# Side-chain swaps in a minibinder against a high-potential iron-sulfur protein

The starting design was a small helical binder of 81 residues, and it could not be placed on its target with any confidence. That target was a high-potential iron-sulfur protein from an unclassified member of the Bdellovibrionales.

Target sequence: MKVTTRRNFFKQVFFYTSAGALTHLLVNSEAFAAEPMLIDMTGLKRKDAANKGCVTTAKSIGYVEDLAAAIKDPAAAKKASPSYMPHTDKAGHKAATQTCDTCMFYNYKKATPAQPTCMLIPACLVHAKGTCNSWAAKT

Starting binder: DYFRRMLRIMRRTYRPLFEELKKEGEPTPSEEYEREFERILEKAKTENPEEAFEELPEILANAPPDEAAVLIARFVDAAFS

A model of the two together, with the target as the first chain:
């Protein structure tokens, strides 16, 4: 056996389990480089399966697209993202500053210029001024 | 430390999904997913935690959601052991 059966099986399993992801890329063939796209929590502008998966995860962690808006209207935020929990002040970090772009999980690959990625929603980009229940400071 | 803080937050984030999976019977990830998880965990513990956290989302994005939740829960528990 030139390559171990376990290694070939692993490659086959990864291909099989990511078939939905390949379908998303093919359906979005007009999107360049198969890059993740900005999450749409409403699902009205993005009806593709990648967005639906991202929204499912985002709702489970209380993600909202705009923290300032969620502070002004928590009921609307809760309607859009039922798990959303209002932030409280943390040492050195007022609740209103706890956005994705100040979060330890943001731009986790450390790209320059910064990319609006999130380690907790890896299949989509996130809104820089959004937030979720798992926000944490970089330092 | 920074790495332990990240793991603690990830544990809290994914705990509800993990507890729901335990009620329904914990799924068994494939041997290759488990081996890759162990490799990433060892890298995180000893060599390069930053690189390990860059690799983890790619594996989790390719796994079924219930398997991903199990792998996250195991990764966090192993890191705190």
């Amino acid at each position: 056996m030139k390559v171990t059966t376990r290694r070939n099986f692993f490659k086959q399993v990864f291909f099989y389990t990511s078939a939905g992801a390949l379908t998303h890329l093919l359906v979005n063939s007009e999107a360049f480089a198969a890059e993740p796209m900005l999450i749409d929590m409403t699902g009205l502008k993005r009806k593709d399966a990648a967005n639906k998966g991202c929204v499912t995860t985002a709702k489970s962690i209380g993600y909202v697209e705009d923290l300032a808006a969620a502070i002004k209207d928590p009921a609307a935020a809760k309607k859009a993202s039922p798990s959303y929990m209002p932030h409280t002040d943390k040492a050195g970090h007022k609740a209103a500053t706890q956005t994705c772009d100040t979060c330890m999980f943001y731009n986790y690959k450390k790209a320059t210029p910064a990319q609006p990625t999130c380690m907790l929603i890896p299949a989509c980009l996130v809104h820089a001024k959004g937030t979720c229940n798992s926000w944490a400071a970089k330092t | 430390d920074y790495f332990r803080r990240m793991l603690r937050i990830m544990r809290r984030t994914y705990r509800p999904l993990f507890e729901e999976l335990k009620k329904e019977g914990e799924p068994t990830p494939s041997e290759e997913y488990e081996r890759e998880f162990e490799r990433i965990l060892e890298k995180a513990k000893t060599e390069n935690p930053e690189e390990a956290f860059e690799e983890l989302p790619e594996i989790l994005a390719n796994a079924p959601p219930d398997e991903a939740a199990v792998l996250i829960a195991r990764f966090v528990d192993a890191a705190f052991s």

All structures and outcomes here were computed from models of the interface, and none was measured. Each candidate carried several swaps in the binder and was compared with the parent, meaning the best design up to that point.

## Candidate 1: Arg5→Val + Glu36→Leu

These swaps, placed in the starting design, shifted predicted binding unfavorably. They replaced charged side chains in the first and second helices with hydrophobic ones. Neither version had a reliable pose, so no contacts could explain the difference. The starting design remained the parent.

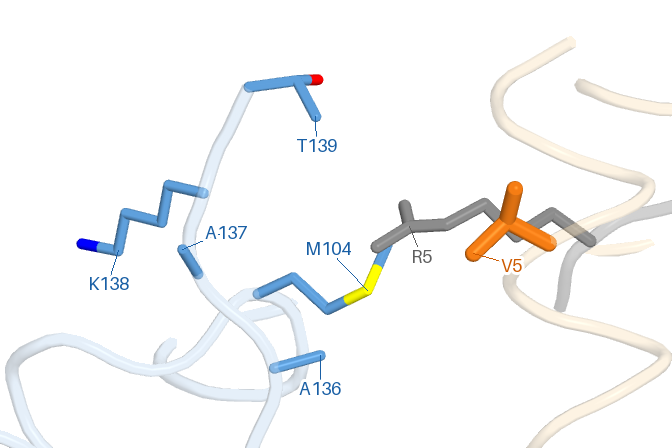
Arg5→Val near target Met104 and Ala136 to Thr139, with the old side chain gray, the new one orange and target residues blue. Each close-up shows one of several predicted models, with close polar atoms joined by dashes; the text counts only contacts that most of the models share.

## Candidate 2: Glu58→Asp + Pro65→Gln + Ala69→Ile

This variant was a keeper, predicted to bind far better, and it became the parent. A defined pose emerged. In the third helix, Asp58 formed a salt bridge with target Lys109. In the fourth, Gln65 lay against target Gly53 and Thr57 and hydrogen-bonded to Thr57 and the backbone of Ala123, while Ile69 only grazed Thr57.

Glutamine's amide can both donate and accept hydrogen bonds, whereas proline's ring can do neither. That made Gln65 a plausible anchor, although the gain belonged to the three swaps together.

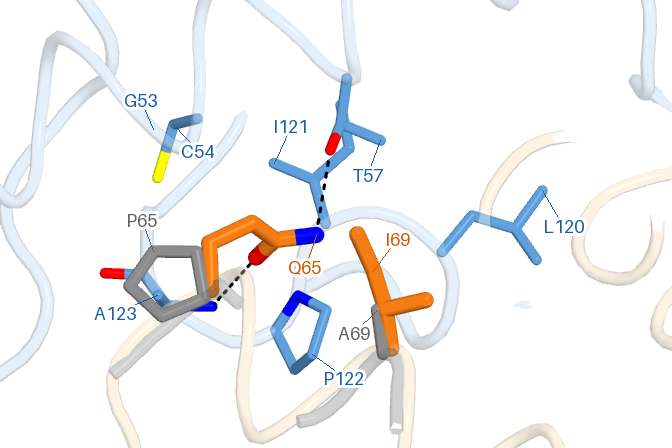
Pro65→Gln + Ala69→Ile, superposed, with target Gly53, Cys54, Thr57 and Leu120 to Ala123.

## Candidate 3: Tyr14→Phe + Leu17→Phe + Phe53→Ile

The binder bearing these swaps was predicted to engage the target far less tightly than the parent, and it had no dependable pose. In the parent's first helix, Tyr14 had packed against target Leu120 and hydrogen-bonded to its backbone, and Leu17 had brushed target Thr57 and Ser60. Phe53, in the third helix, had rested on target Met119. A hydroxyl was removed and two hydrophobic side chains were reshaped at once, so the cause could not be assigned.

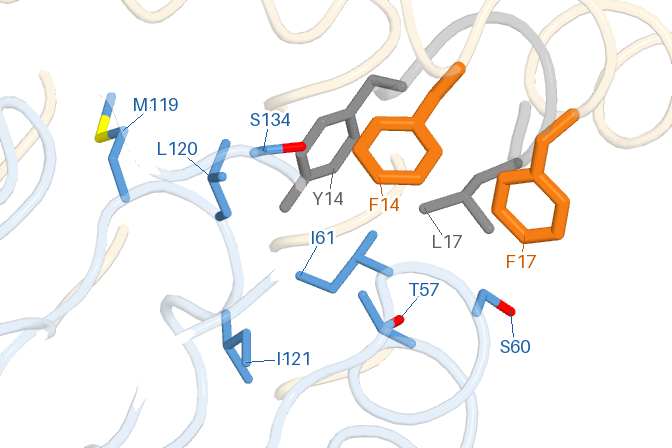
Leu17→Phe + Tyr14→Phe, superposed, with target Thr57, Ser60, Ile61 and Leu120.

## Candidate 4: Ala61→Asn + Val76→Ala

In the parent, this pair moved modelled binding in an unfavorable direction and was set aside. Loop residue Ala61 had skimmed target Ala34 and Pro122, and Asn61 packed on Pro122. Position 76, in the fourth helix, made no lasting target contact in either form. Elsewhere, binder Tyr2 lost its packing and backbone hydrogen bond with target Lys138, and binder Pro57 came off target Lys109. Those losses may have outweighed the local gain.

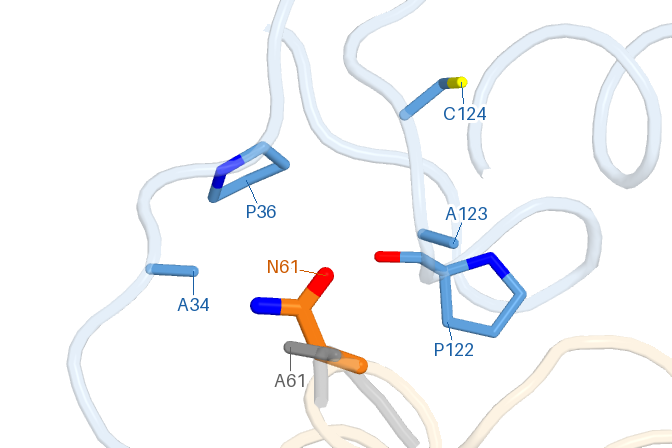
Ala61→Asn, superposed, with target Ala34, Pro122 and Ala123.

## Candidate 5: Glu32→Tyr + Ala63→Val + Ile72→Phe

This variant was dropped, with much weaker predicted binding and no settled pose. In the parent, Glu32 of the second helix had leaned on target Phe32. Loop residue Ala63 had made slight contact with target Ala123, as had fourth-helix Ile72 with target Met119. Every replacement was bulkier, so crowding at the interface or within the binder was a possible cause.

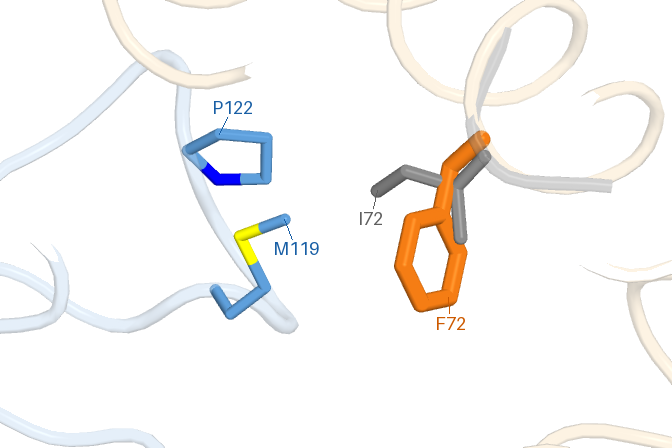
Ile72→Phe, superposed, with target Met119 and Pro122.

## Candidate 6: Arg5→Asn + Thr13→Trp

With these first-helix swaps, the binder was expected to hold the target much more loosely than the parent, and its placement became uncertain. Arg5 had hydrogen-bonded to the backbone of target Ala137. Thr13 had packed on target Leu120 and hydrogen-bonded to Ser134, a double role suited to a side chain with both a methyl and a hydroxyl. Asparagine may have lacked arginine's reach, and tryptophan may have overfilled threonine's space.

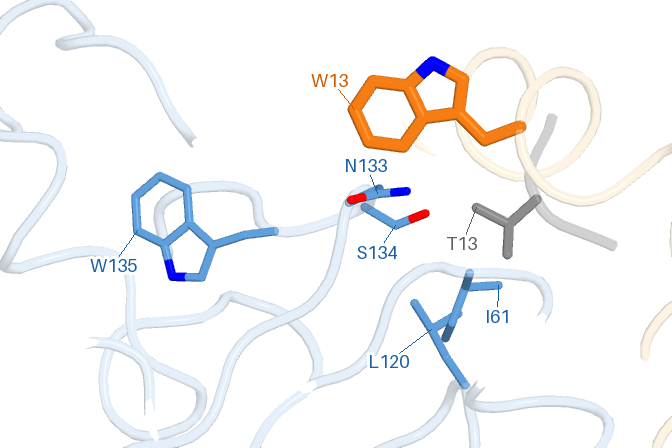
Thr13→Trp, superposed, with target Ile61, Leu120 and Ser134.

## Candidate 7: Leu17→Phe + Ala61→Leu

Introducing this pair shifted predicted binding sharply for the worse and left no trustworthy pose. Both original residues had been marginal contacts, Leu17 with target Thr57 and Ser60, and Ala61 with target Ala34 and Pro122. A light touch need not mean that there is room to grow. Phe17 had now appeared in two large losses, which made it suspect, though it was never tested alone.

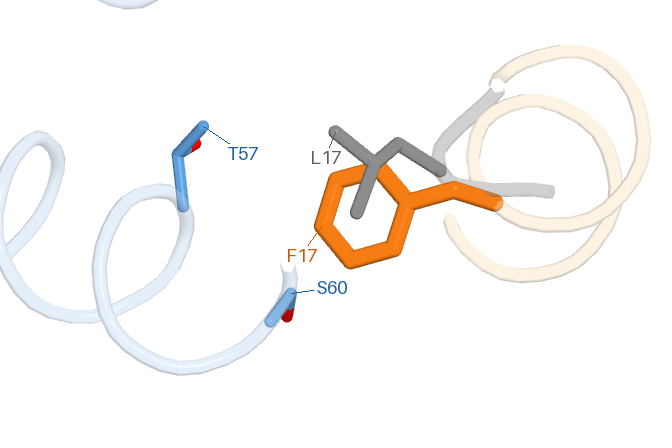
Leu17→Phe, superposed, with target Thr57 and Ser60.

## Candidate 8: Leu60→Asp + Ala68→Pro

This variant was discarded, as it was computed to bind far worse and could not be positioned reliably. Leu60, in the third helix, had packed against target Met119 and Pro122, and Ala68 had just reached Pro122. Aspartate probably suited this nonpolar surface poorly, since burying a charge is costly. Proline, which lacks a backbone NH, could also have disturbed the fourth helix.

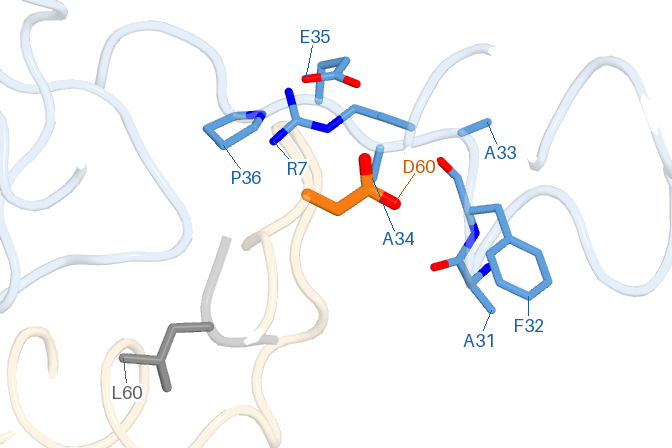
Leu60→Asp, superposed, with target Arg7 and Ala31 to Pro36.

## Candidate 9: Thr28→Glu + Asn62→Gly

The binder carrying these loop swaps was predicted to engage the target more tightly, and it became the parent. Position 28 had no persistent target contact before or after. Asn62 had brushed target Ala31, Phe32 and Ala34, and Gly62 gave up those contacts. The pose shifted, and the salt bridge from binder Asp58 to target Lys109 disappeared. The contacts did not explain the gain, though glycine's backbone freedom might have helped the binder settle.

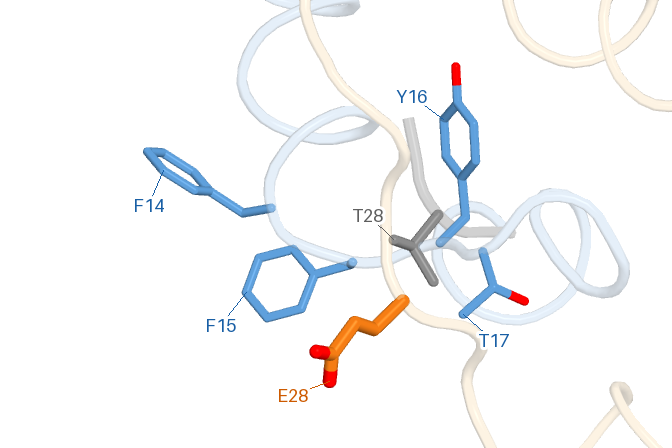
Thr28→Glu, superposed, with target Phe14, Phe15, Tyr16 and Thr17.

## Candidate 10: Tyr2→Glu + Tyr14→Phe

Placed in the parent, these first-helix swaps gave a large favorable shift in predicted binding and were carried forward. The pose moved again. Tyr2 had packed on target Met104 and Lys138. Glu2 kept Met104 but now lay against target Thr139 and hydrogen-bonded to its backbone, a natural role for a carboxylate.

Phe14 still packed on target Leu120, without tyrosine's hydrogen bond. That bond was evidently dispensable here, which suggested that the loss in candidate 3 owed more to the other swaps.

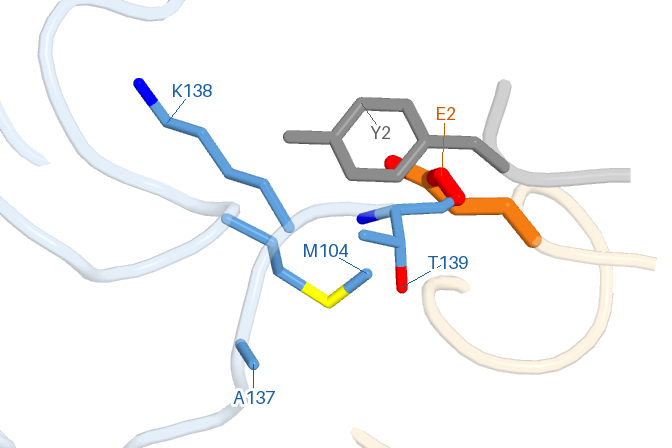
Tyr2→Glu with target Met104, Ala137, Lys138 and Thr139.

## Candidate 11: Ile59→Leu + Gln65→Pro + Glu67→Gln

This variant was not kept: its modelled binding was far worse and its pose unresolved. Ile59, in the third helix, had made no stable target contact. Gln65 had nestled against target Gly53, Cys54, Thr57 and Ile121, hydrogen-bonding to Thr57 and the backbones of Leu120 and Ala123. Its fourth-helix neighbor Glu67 had formed a salt bridge with target Arg6.

Proline could not supply those hydrogen bonds, and neutral Gln67 could not make a salt bridge. The result echoed the starting design, which also had Pro65 and no clear pose.

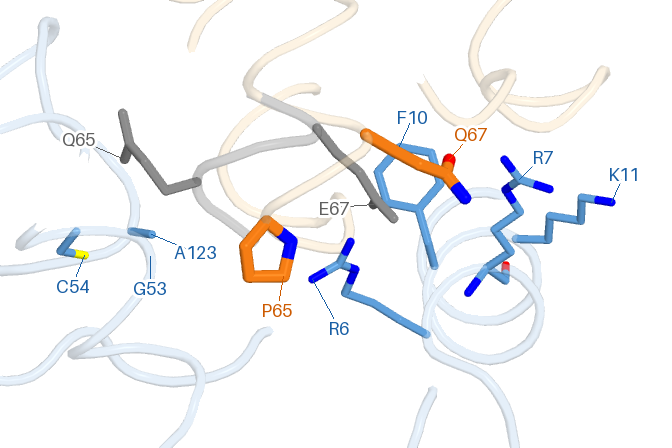
Gln65→Pro + Glu67→Gln, superposed, with target Arg6, Gly53, Cys54 and Ala123.

## Candidate 12: Phe53→Leu + Pro57→Asn

The binder with these third-helix swaps was predicted to grip the target far less tightly than the parent, with no convincing pose. Phe53 had packed on target Met119, and Pro57 on target Tyr108 and Lys109. Aromatic rings pair well with methionine, and proline's ring fits well against tyrosine. Smaller leucine and polar asparagine may each have weakened this packing.

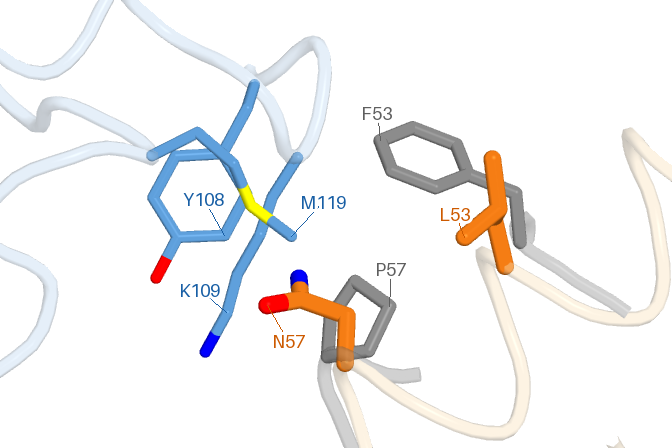
Pro57→Asn + Phe53→Leu, superposed, with target Tyr108, Lys109 and Met119.

## Candidate 13: Pro27→Ala + Phe53→Leu

These swaps shifted computed binding strongly downward, and the pose was again uncertain. Loop residue Pro27 had no regular contact with the target, so suspicion fell on removing the Phe53 ring from target Met119. An effect of Ala27 on the binder's own shape could not be excluded.

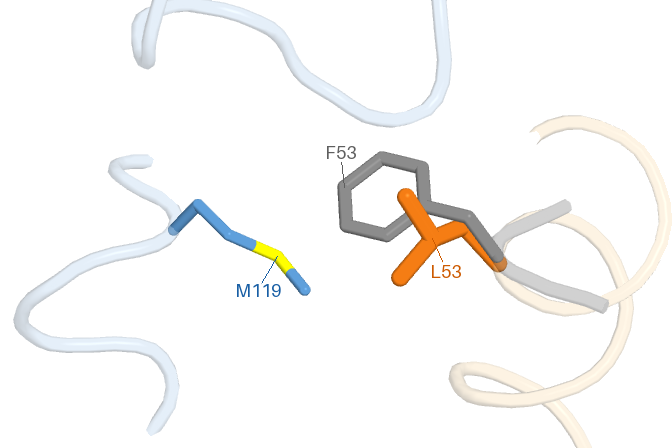
Phe53→Leu, superposed, with target Met119.

## Candidate 14: Phe53→Leu + Leu60→Ala

This variant was dropped as well, with far weaker predicted binding, although it kept a defined, shifted pose. Leu53 still packed on target Met119, but Ala60 lost Met119 and only grazed target Pro122. Binder Met6 and Pro57 moved onto Met119, and binder Leu17 onto target Ser60. Meanwhile, binder Thr13, Leu56 and Pro57 lost their packing on target Leu120, Met119 and Lys109, respectively. The new contacts apparently could not make up for shrinking two hydrophobic side chains.

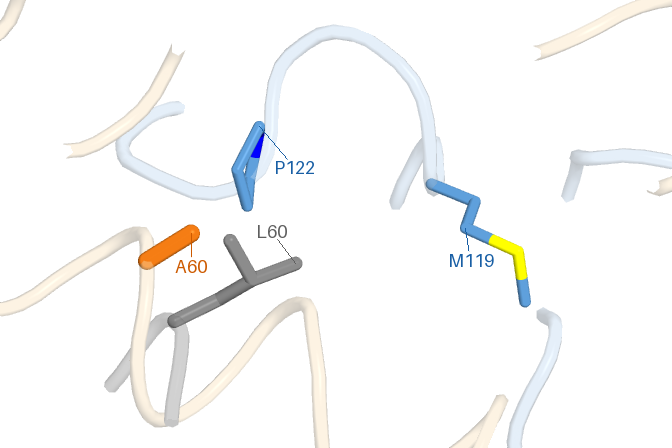
Leu60→Ala with target Met119 and Pro122.

## Candidate 15: Glu2→Gln + Ala61→Asn

The binder bearing this pair was predicted to engage the target about as tightly as the parent, which stayed in place. Gln2 retained the packing on target Met104 and Thr139 but lacked the backbone hydrogen bond. Ala61 had no steady contact in this parent, while Asn61 lightly touched target Arg6 and Lys109. The pose shifted, and binder Leu60 came off target Pro122. Neither the charge nor the hydrogen bond at position 2 seemed essential.

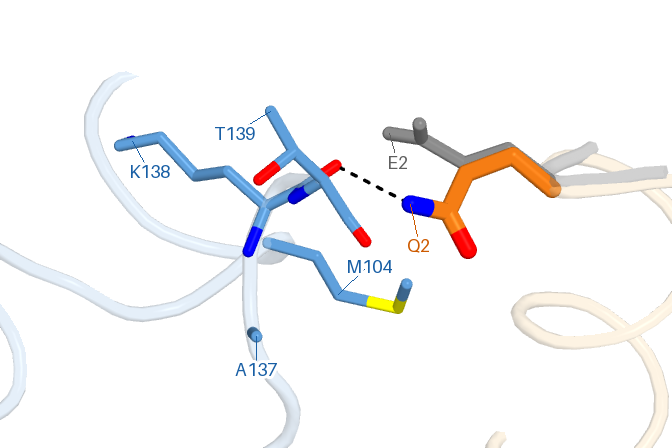
Glu2→Gln with target Met104, Ala137, Lys138 and Thr139.

## Candidate 16: Leu60→Ala + Glu67→Gln

Made in the parent, these swaps shifted predicted binding unfavorably and were left behind. Ala60 again lost target Met119 and barely reached Pro122, and Gln67 lost the salt bridge to target Arg6. In the altered pose, binder Asp58 regained its bridge to target Lys109, Ala61 packed on Pro122, and Pro57 traded Lys109 for Met119. Binder Glu2 and Thr13 lost their packing on target Thr139 and Leu120, respectively.

The decline was milder than in candidate 14, which shared Ala60. This suggested that Phe53→Leu cost more than Glu67→Gln.

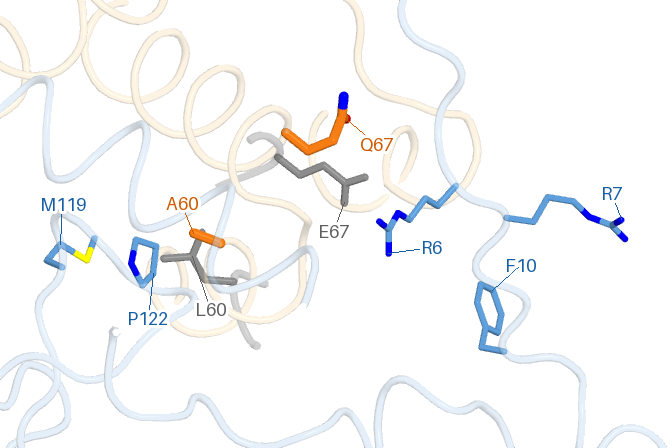
Leu60→Ala + Glu67→Gln with target Arg6, Met119 and Pro122.

## Candidate 17: Ile9→Leu + Phe53→Tyr + Ala63→Asn

This variant brought no real gain or loss in predicted binding, and the parent stood. Each replacement kept its predecessor's contact: first-helix Leu9 with target Phe105, Tyr53 with target Met119, and Asn63, faintly, with target Ala123. As the pose shifted, binder Glu67 gained a salt bridge to target Arg7, Ile72 packed on target Pro122, and Met10 left Met119. Tyrosine was tolerated where isoleucine and leucine had always accompanied large losses, consistent with an aromatic preference at position 53.

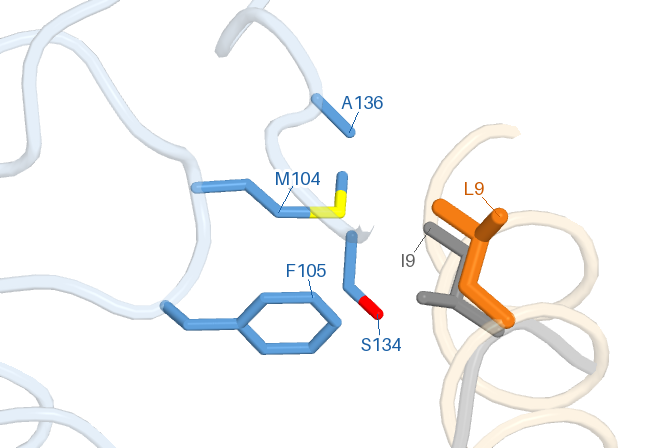
Ile9→Leu with target Met104, Phe105, Ser134 and Ala136.

## The resulting design

The best design overall was candidate 10, which had a confidently modelled interface and was predicted to bind far better than the start. It carried Tyr2→Glu + Tyr14→Phe + Thr28→Glu + Glu58→Asp + Asn62→Gly + Pro65→Gln + Ala69→Ile.

Final binder: DEFRRMLRIMRRTFRPLFEELKKEGEPEPSEEYEREFERILEKAKTENPEEAFEELPDILAGAPQDEAIVLIARFVDAAFS

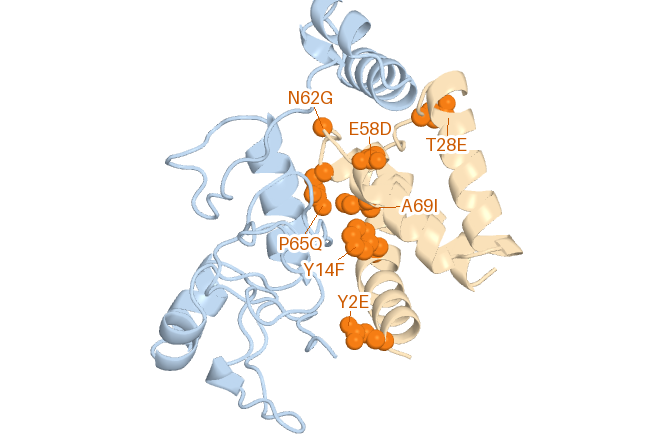
The whole final complex, with the target pale blue, the binder pale orange and side chains that differ from the start as orange spheres.

## What this target wants from a binder

The predictions favored broad hydrophobic coverage of target Phe105, Met119, Leu120 and Pro122. From the binder's first helix, Met6, Ile9 and Met10 covered Phe105, while Thr13 and Phe14 met Leu120. Met10 and third-helix Phe53, Leu56 and Leu60 surrounded Met119, and Leu60 and Ala68 lay on Pro122. The preferred side chains appeared to be an aromatic at 53, a sizeable aliphatic at 60, and proline at 57 against target Tyr108 and Lys109.

Among polar contacts, the models favored glutamine at binder position 65, bonded to target Thr57 and the backbones of Leu120 and Ala123. Binder Thr13 bonded to target Ser134, and Arg5 to the backbone of target Ala137. Binder Glu54 and Glu67 paired with target Lys110 and Arg6, respectively. Either glutamate or glutamine served at position 2, against target Met104 and Thr139.

The predictions argued against proline at binder positions 65 or 68, aliphatic replacements at 53, alanine or aspartate at 60, and bulky hydrophobic additions at 13, 17, 61 or 72. Because every swap was tested alongside others, these preferences remained inferences, best supported where a pattern recurred, as at 53, 60 and 65.